# Side-chain replacements in an antibody Fv directed at a 5'-deoxynucleotidase

The target is a 5'-deoxynucleotidase from the fungal group leotiomyceta.

Target sequence: MYRMSVMTMLAPPSLAPRLNLPHCMKMALIHDMAESLVGDITPVDNVNKEEKARREAEVMNYITKNLLGSVPGGMLTGDEVMKVFQEYEDNETLESKYVHDIDKMELLLQMVEYERTHEVDLSEFCHVATRVQLPEIKEWAAAVLQEREAFWKKKAANGVSA

Starting Fv: VH: QVQLQQSGPRLVRPSQTLSLTCAISGDSISAELIVWSWIRQSPSRGLEWLGRTIVDNGEENDYAVSVKSRITVNPDTSRNQFTLQLNSVTPEDTALYYCARFDGRERAFDIWGQGTLVTVSS VL: QSALTQPASVSGSPGQSITISCTGTSSEVVSLVFVSWYQQHPDKAPKVLLYEVSKRASGVSSRFSGSKSGNTASLTISGLQAEDQADYHCSSRYIAGRRVFGGGTKLTVL

Predicted starting complex, target first:
Amino acid sequence: MYRMSVMTMLAPPSLAPRLNLPHCMKMALIHDMAESLVGDITPVDNVNKEEKARREAEVMNYITKNLLGSVPGGMLTGDEVMKVFQEYEDNETLESKYVHDIDKMELLLQMVEYERTHEVDLSEFCHVATRVQLPEIKEWAAAVLQEREAFWKKKAANGVSA
Amino acid sequence: QVQLQQSGPRLVRPSQTLSLTCAISGDSISAELIVWSWIRQSPSRGLEWLGRTIVDNGEENDYAVSVKSRITVNPDTSRNQFTLQLNSVTPEDTALYYCARFDGRERAFDIWGQGTLVTVSS
Amino acid sequence: QSALTQPASVSGSPGQSITISCTGTSSEVVSLVFVSWYQQHPDKAPKVLLYEVSKRASGVSSRFSGSKSGNTASLTISGLQAEDQADYHCSSRYIAGRRVFGGGTKLTVL
């Protein structure tokens, strides 16, 4: 599902001119690919930050060297994929901070959609909104939470409990 | 023009805490795309990265494995400065200590403090 | 300094070109896609020369160039001048976004 990449295209107007949006989309796709290939670390696995990073680096080395290395120009493409992957992980550029925030917004929106379709209160998981870093994205998260609050107020007024 | 001015004691006794301050002028400690770091230099180990600030979900700053159990880097936004605290020092911690600015776009340490030579001896 | 290895010293004559290597000991823990290079004169703080392997920092002479092949990055100084006599350090990304420096290379201009 390419939802995060589509969401990266929809940057707030005050933020969009400061971003290389095609680069953000590339970063989102590369992150999702790496995470899906590594992502069988279960919630009960106590994998520290260093070991997690090692496993992710192994996946990216495999992709960039084994899958891409045999095509014409593949080594240049592999270096670029690795740079973008590391840019996301290091979280030191505006683009990486934006994509990280979009990932958090995707989780928040999935939660709110689930609440509305199943009428289940998931307020204990709203803390993800507090982890958003960019002011423009904080405003978006706040708006989503306000609409969520209005939804539940309507449900309470109509005698329907969550 | 960005400048980093270091201050702190030059002599620390073994088992005590080494504490250094880096004052920032011409830039904000809260500047986007900037990571504030500590690096030390000794004849036996050369330049040694010690740690950097990471501000995400209240997680701890990132530190070199070799010192992680003893080091703390603290920002002070009201004074536009950051500090290094290194606990339980030994003579092996004798070094020239630098604070440095890591530029997130260039991915390099582009501005360095003047250096503070700290001697750990009894 | 096991993560990045540099030669302890190199030398050259004015006008010559020299190359300083920086080799990662393991590609799983050291990545060279973001190598940076620093010049340090005696009693001075390091000064950035190159970043991202080959990009020159502002004000740095085109005599300084960088490249990478395999797990080795290289700094090349062409048209060697007396003022190039200094220590040279490489730095790169370590696992989990941490940074590491090579052991340093003393360049002597004869």

The site comprises helical surfaces and a loop spanning Asn91 to Thr93, with many acidic residues and several basic ones. Binder residues carry the prefix H: (heavy chain) or L: (light chain), whereas target residues have none. Numbering is sequential along each chain and follows no antibody scheme. All structures and binding effects in this ranked series are computed and would need experimental confirmation.

## H:p.Leu33Met, L:p.Glu28Gln and L:p.Arg99Ser

This mutant is predicted to engage the target far more strongly than the starting design does. L:Gln28 removes a negative charge beside Glu58 and makes a backbone hydrogen bond with Asn61, while H:Met33 rests on Thr93 as the leucine does. L:Ser99 gives up salt bridges to Asp90 and Glu92, as does H:Arg107, but L:Arg93 gains one to Glu92. Less crowding of like charges may help, although no replacement is tested alone. The mutant becomes the current lead.

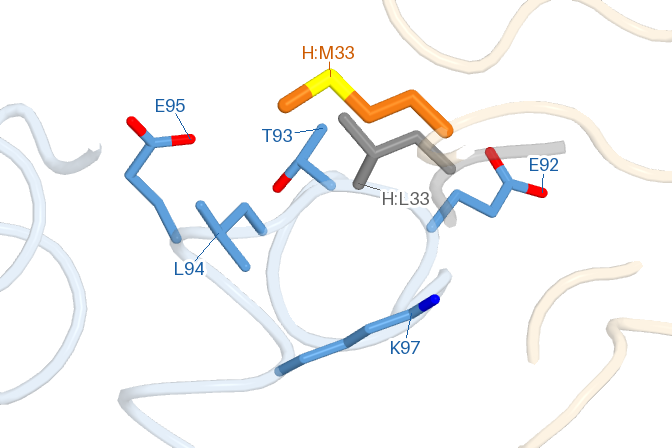
H:p.Leu33Met near Thr93 and Leu94, with the old side chain gray, the new one orange and target residues blue. Dashes in these pictures mark polar contacts in a single prediction; only those that persist from model to model count as bonds in the text.

## H:p.Gly104Lys and L:p.Phe34Glu

Upon these replacements, the complex is expected to form far less readily. No reliable pose emerges, so any explanation rests on the old contacts. L:Phe34 lies against Lys83 and Gln86, packing that glutamate may not preserve, and lysine adds bulk where H:Gly104 only grazes Glu92 and Thr93. Neither is retained.

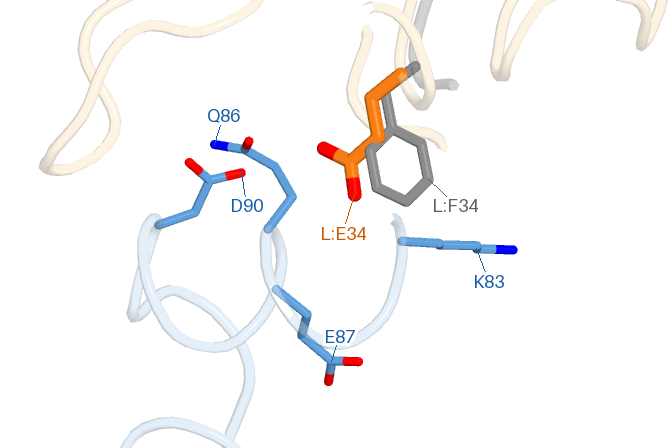
L:p.Phe34Glu with Lys83, Gln86, Glu87 and Asp90.

## H:p.Asp56Phe and H:p.Asn57Ala

With this pair, the binder ranks above the current lead in predicted binding. Two polar residues that scarcely reach the target give way to nonpolar ones: H:Phe56 covers Glu92, Thr93 and Lys97, and H:Ala57 also meets Lys97. Salt bridges appear from H:Glu60 to Lys97 and from H:Arg107 to Glu87. The broader contact plausibly explains the gain, and both replacements are carried forward.

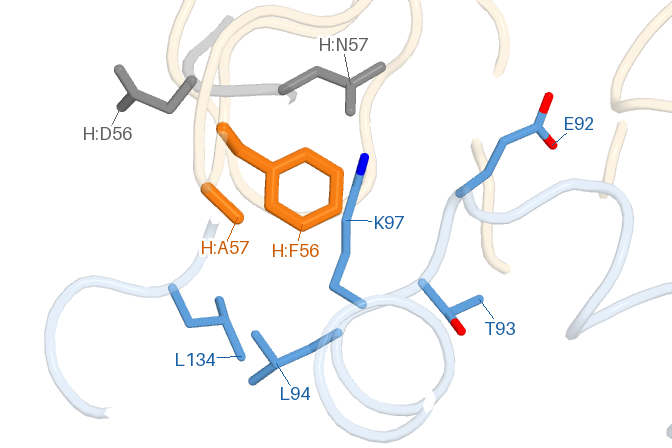
H:p.Asp56Phe and H:p.Asn57Ala near Glu92, Thr93 and Lys97, with the old binder superposed on the new pose.

## L:p.Ser27Glu and L:p.Glu52Arg

These replacements render the modelled binder far less potent at binding. L:Glu27 gains a salt bridge to Lys65, but L:Arg52 abandons both packing and charge pairing with Lys83. H:Phe56 and H:Phe102 also lose contacts with the target loop. Reversing the charge that faces Lys83 is a likely cost, and the current lead stands.

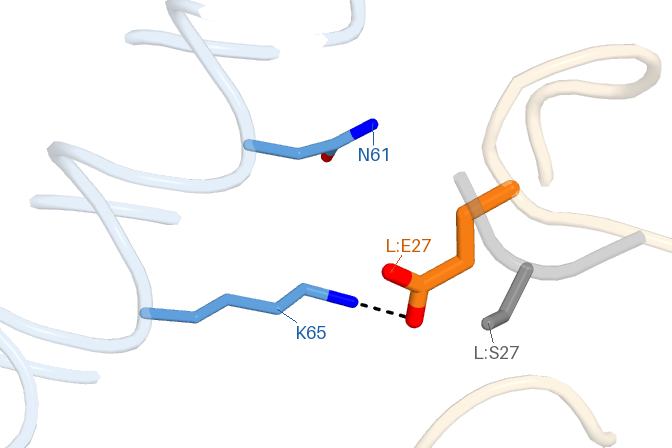
L:p.Ser27Glu with Asn61 and Lys65.

## H:p.Glu60His and H:p.Gly104Asn

Carrying these replacements, the Fv is predicted to bind about as well as the current lead. H:His60 trades bonds to Asn91 and Lys97 for contact with Gln133. H:Asn104 hydrogen-bonds to Glu92, while H:Phe102 loses its packing there. Gains and losses may cancel, and neither replacement is kept.

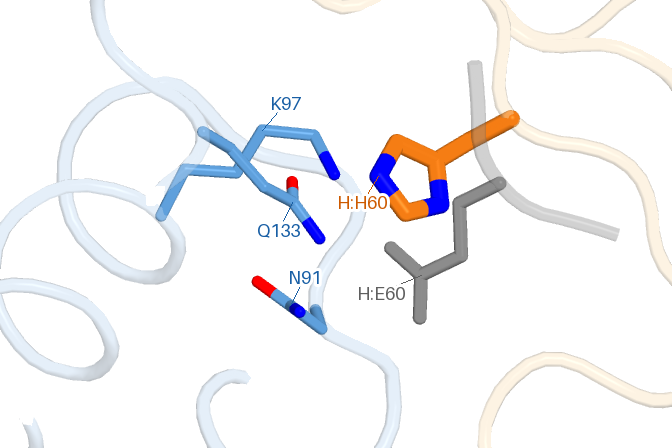
H:p.Glu60His with Asn91, Lys97 and Gln133.

## H:p.Met33Asn and L:p.Gln28Glu

This mutant is computed to engage the target more strongly than the current lead does. H:Asn33 exchanges packing on Thr93 and Leu94 for a hydrogen bond to the Leu94 backbone, and H:Arg105 gains a salt bridge to Glu95. The restored L:Glu28 loses the glutamine's contacts with Glu58 and Asn61. The new polar bonds may outweigh this loss and that of two salt bridges elsewhere. The mutant becomes the current lead.

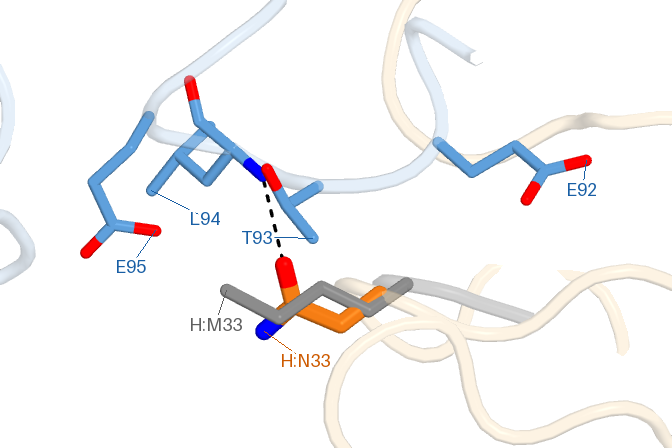
H:p.Met33Asn with Glu92, Thr93, Leu94 and Glu95.

## H:p.Asn33Tyr and H:p.Phe56His

Upon these replacements, the modelled complex forms far less readily. H:Tyr33 lies on Thr93 and Leu94 and hydrogen-bonds to Glu95, but the bond to the Leu94 backbone and the H:Arg105 salt bridge disappear. H:His56 keeps Lys97 and bonds to the Glu92 backbone, yet covers less of the site. The new contacts appear to be poor substitutes, and the pair is dropped.

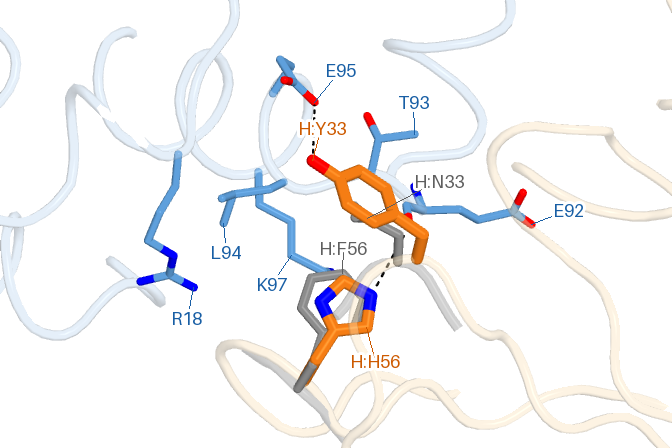
H:p.Phe56His and H:p.Asn33Tyr with Arg18, Glu92 to Glu95, and Lys97.

## L:p.Arg93Tyr and L:p.Gly97Arg

With this pair, the binder is expected to rank far below the current lead. L:Tyr93 touches Asp90 but cannot reproduce the salt bridges to Asp90 and Glu92. L:Arg97 loses the glycine's backbone hydrogen bond to Asp90 and finds no stable partner. This suggests that positive charge must be well placed to serve the acidic patch. Neither replacement is retained.

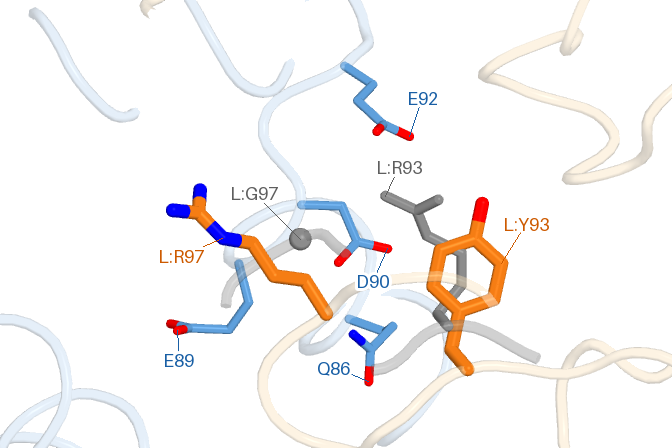
L:p.Arg93Tyr and L:p.Gly97Arg with Gln86, Asp90 and Glu92.

## H:p.Glu60Asp and L:p.Val33Ile

These replacements leave predicted binding potency about the same. The shorter H:Asp60 still pairs with Lys97, and L:Ile33 stays against Met82 and Lys83, though no longer Asp79. Conserved charge and aliphatic character probably account for the tolerance. The current lead is unchanged.

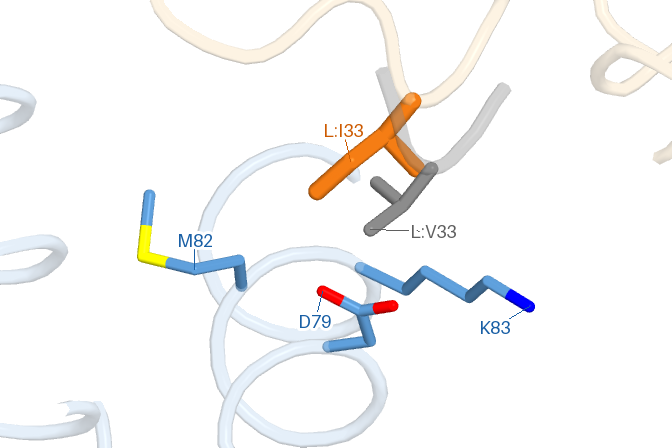
L:p.Val33Ile with Asp79, Met82 and Lys83.

## H:p.Glu32Tyr, L:p.Glu52Gln and L:p.Arg93Asn

Carrying all three, the Fv is predicted to be a weaker binder than the current lead. H:Tyr32 and L:Asn93 offer hydrogen bonds to Arg18 and Asp90, respectively, in place of salt bridges, and L:Gln52 loses hold of Lys83. Neutral side chains seem to suit these charged partners less well, although the individual costs cannot be separated. None is kept.

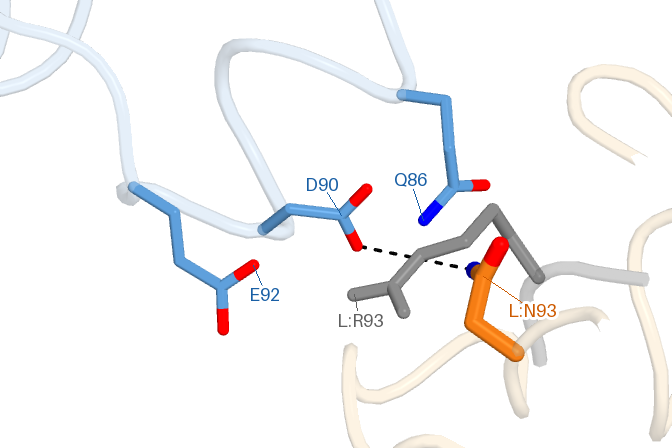
L:p.Arg93Asn with Gln86, Asp90 and Glu92.

## H:p.Arg52Trp and L:p.Val33Tyr

This mutant is expected to engage the target far less strongly than the current lead does, and it cannot be positioned with confidence. In the current lead, L:Val33 fits against Asp79, Met82 and Lys83, while H:Arg52 only brushes Asp90 and Glu92. A large aromatic ring may be hard to accommodate at either position. Both replacements are set aside.

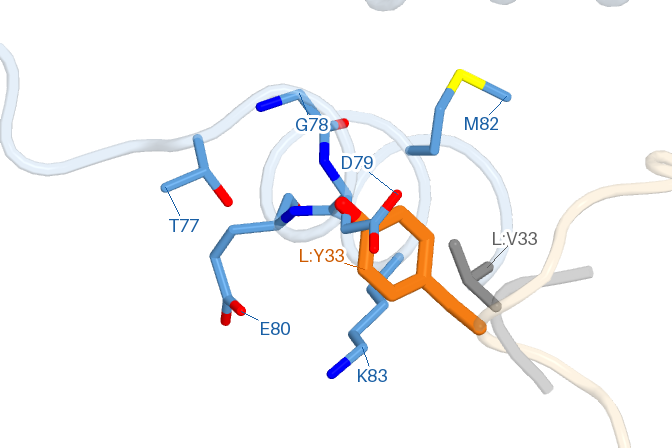
L:p.Val33Tyr near Asp79, Met82 and Lys83, with the mutant superposed on the earlier design's pose.

## H:p.Gly104Phe and L:p.Arg98Glu

Upon these replacements, the complex is computed to form less readily. H:Phe104 adds packing against Glu87 and Thr93, but L:Glu98 forfeits the salt bridge to Glu50, and H:Arg105 parts from Glu95. The added surface apparently fails to offset the lost charge pairs, so the current lead stands.

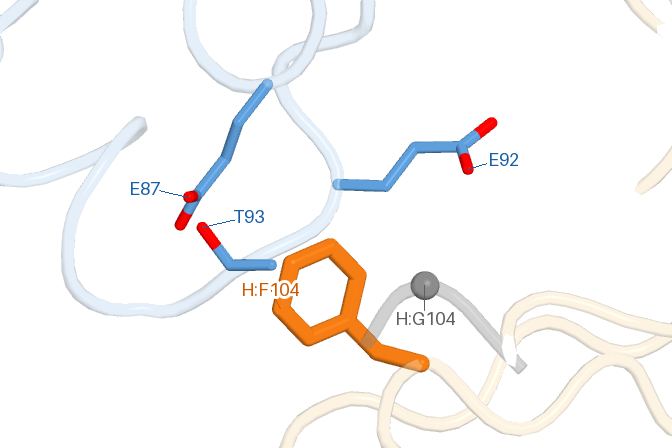
H:p.Gly104Phe with Glu87, Glu92 and Thr93.

## H:p.Phe56Asp and H:p.Phe102Asp

With this pair, the binder ranks alongside the current lead in predicted binding. H:Asp56 exchanges aromatic packing for salt bridges to the target's Lys104 and Arg131. H:Asp102 puts a like charge beside Glu92, which nevertheless regains a salt bridge with H:Arg52. These alternative pairings may compensate for the lost rings. Neither replacement is carried forward.

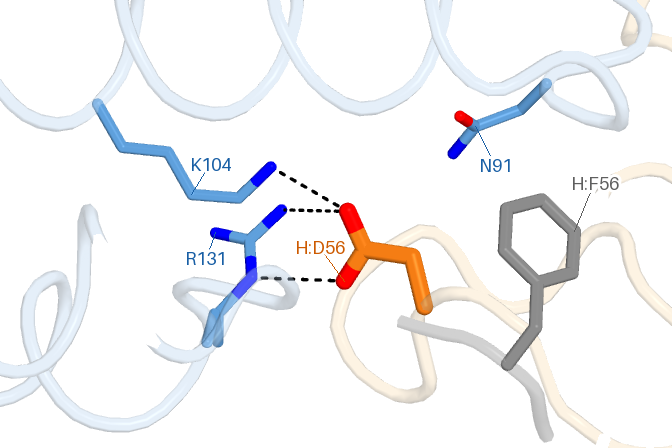
H:p.Phe56Asp near Asn91, Lys104 and Arg131, with the old binder superposed on the new pose.

## H:p.Glu32Trp and H:p.Gly104Tyr

These replacements render the modelled binder less potent at binding. H:Trp32 lies on Arg18 and Leu94 without the former salt bridge to Arg18. H:Tyr104 spreads across the acidic patch and hydrogen-bonds to Asp90, while H:Arg107 shifts its salt bridge from Asp90 to Glu87 and H:Arg105 releases Glu95. Disrupted charge pairing may outweigh the extra packing, and the pair is not kept.

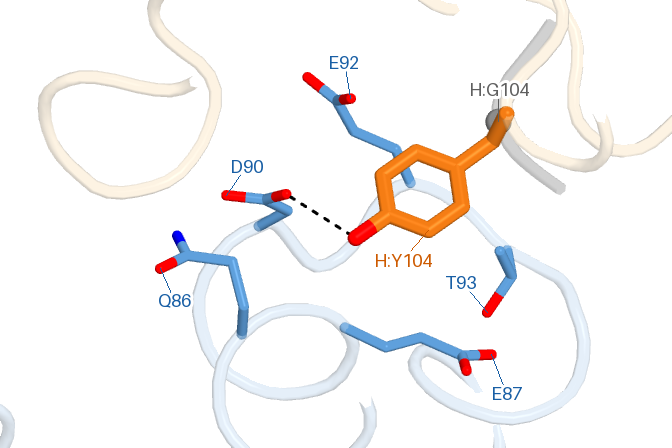
H:p.Gly104Tyr with Glu87, Asp90, Glu92 and Thr93.

## The combined replacements and the preferences of the site

The highest-ranked design differs from the start by H:p.Leu33Asn, H:p.Asp56Phe, H:p.Asn57Ala and L:p.Arg99Ser. It is predicted to bind far better than the start, with moderate confidence in the interface.

Final Fv: VH: QVQLQQSGPRLVRPSQTLSLTCAISGDSISAENIVWSWIRQSPSRGLEWLGRTIVFAGEENDYAVSVKSRITVNPDTSRNQFTLQLNSVTPEDTALYYCARFDGRERAFDIWGQGTLVTVSS VL: QSALTQPASVSGSPGQSITISCTGTSSEVVSLVFVSWYQQHPDKAPKVLLYEVSKRASGVSSRFSGSKSGNTASLTISGLQAEDQADYHCSSRYIAGRSVFGGGTKLTVL

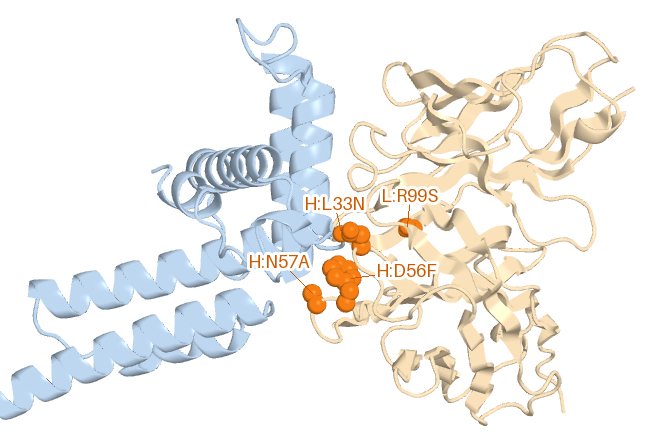
The whole final complex, with the target pale blue, the binder pale orange and side chains that differ from the start as orange spheres.

The predictions favor a binder that matches the site's charges locally, although every mutant combines replacements and single-position preferences remain inferences. Basic residues face the acids: L:Arg93 meets Asp90 and Glu92, H:Arg107 meets Asp90, H:Arg105 meets Glu95, L:Arg98 meets Glu50, and L:Lys68 meets Asp79. Conversely, H:Glu32 and L:Glu52 pair with Arg18 and Lys83, while H:Glu60, facing Lys97, appears more tolerant of change.

Around these pairs, the favored design has a small aliphatic residue at L:33, phenylalanine at L:34, and backbone hydrogen bonds involving H:Asn33 and L:Gly97. H:Phe56 and H:Ala57 suit the surface from Glu92 to Lys97, though aspartates at H:56 and H:102 together rank similarly. The predictions argue against reversing the charge at L:52 or L:98, removing it at H:32 or L:93, or placing large aromatics at H:52 and L:33 together. No mutant that enlarges H:Gly104 improves predicted binding, even when the new side chain adds contacts.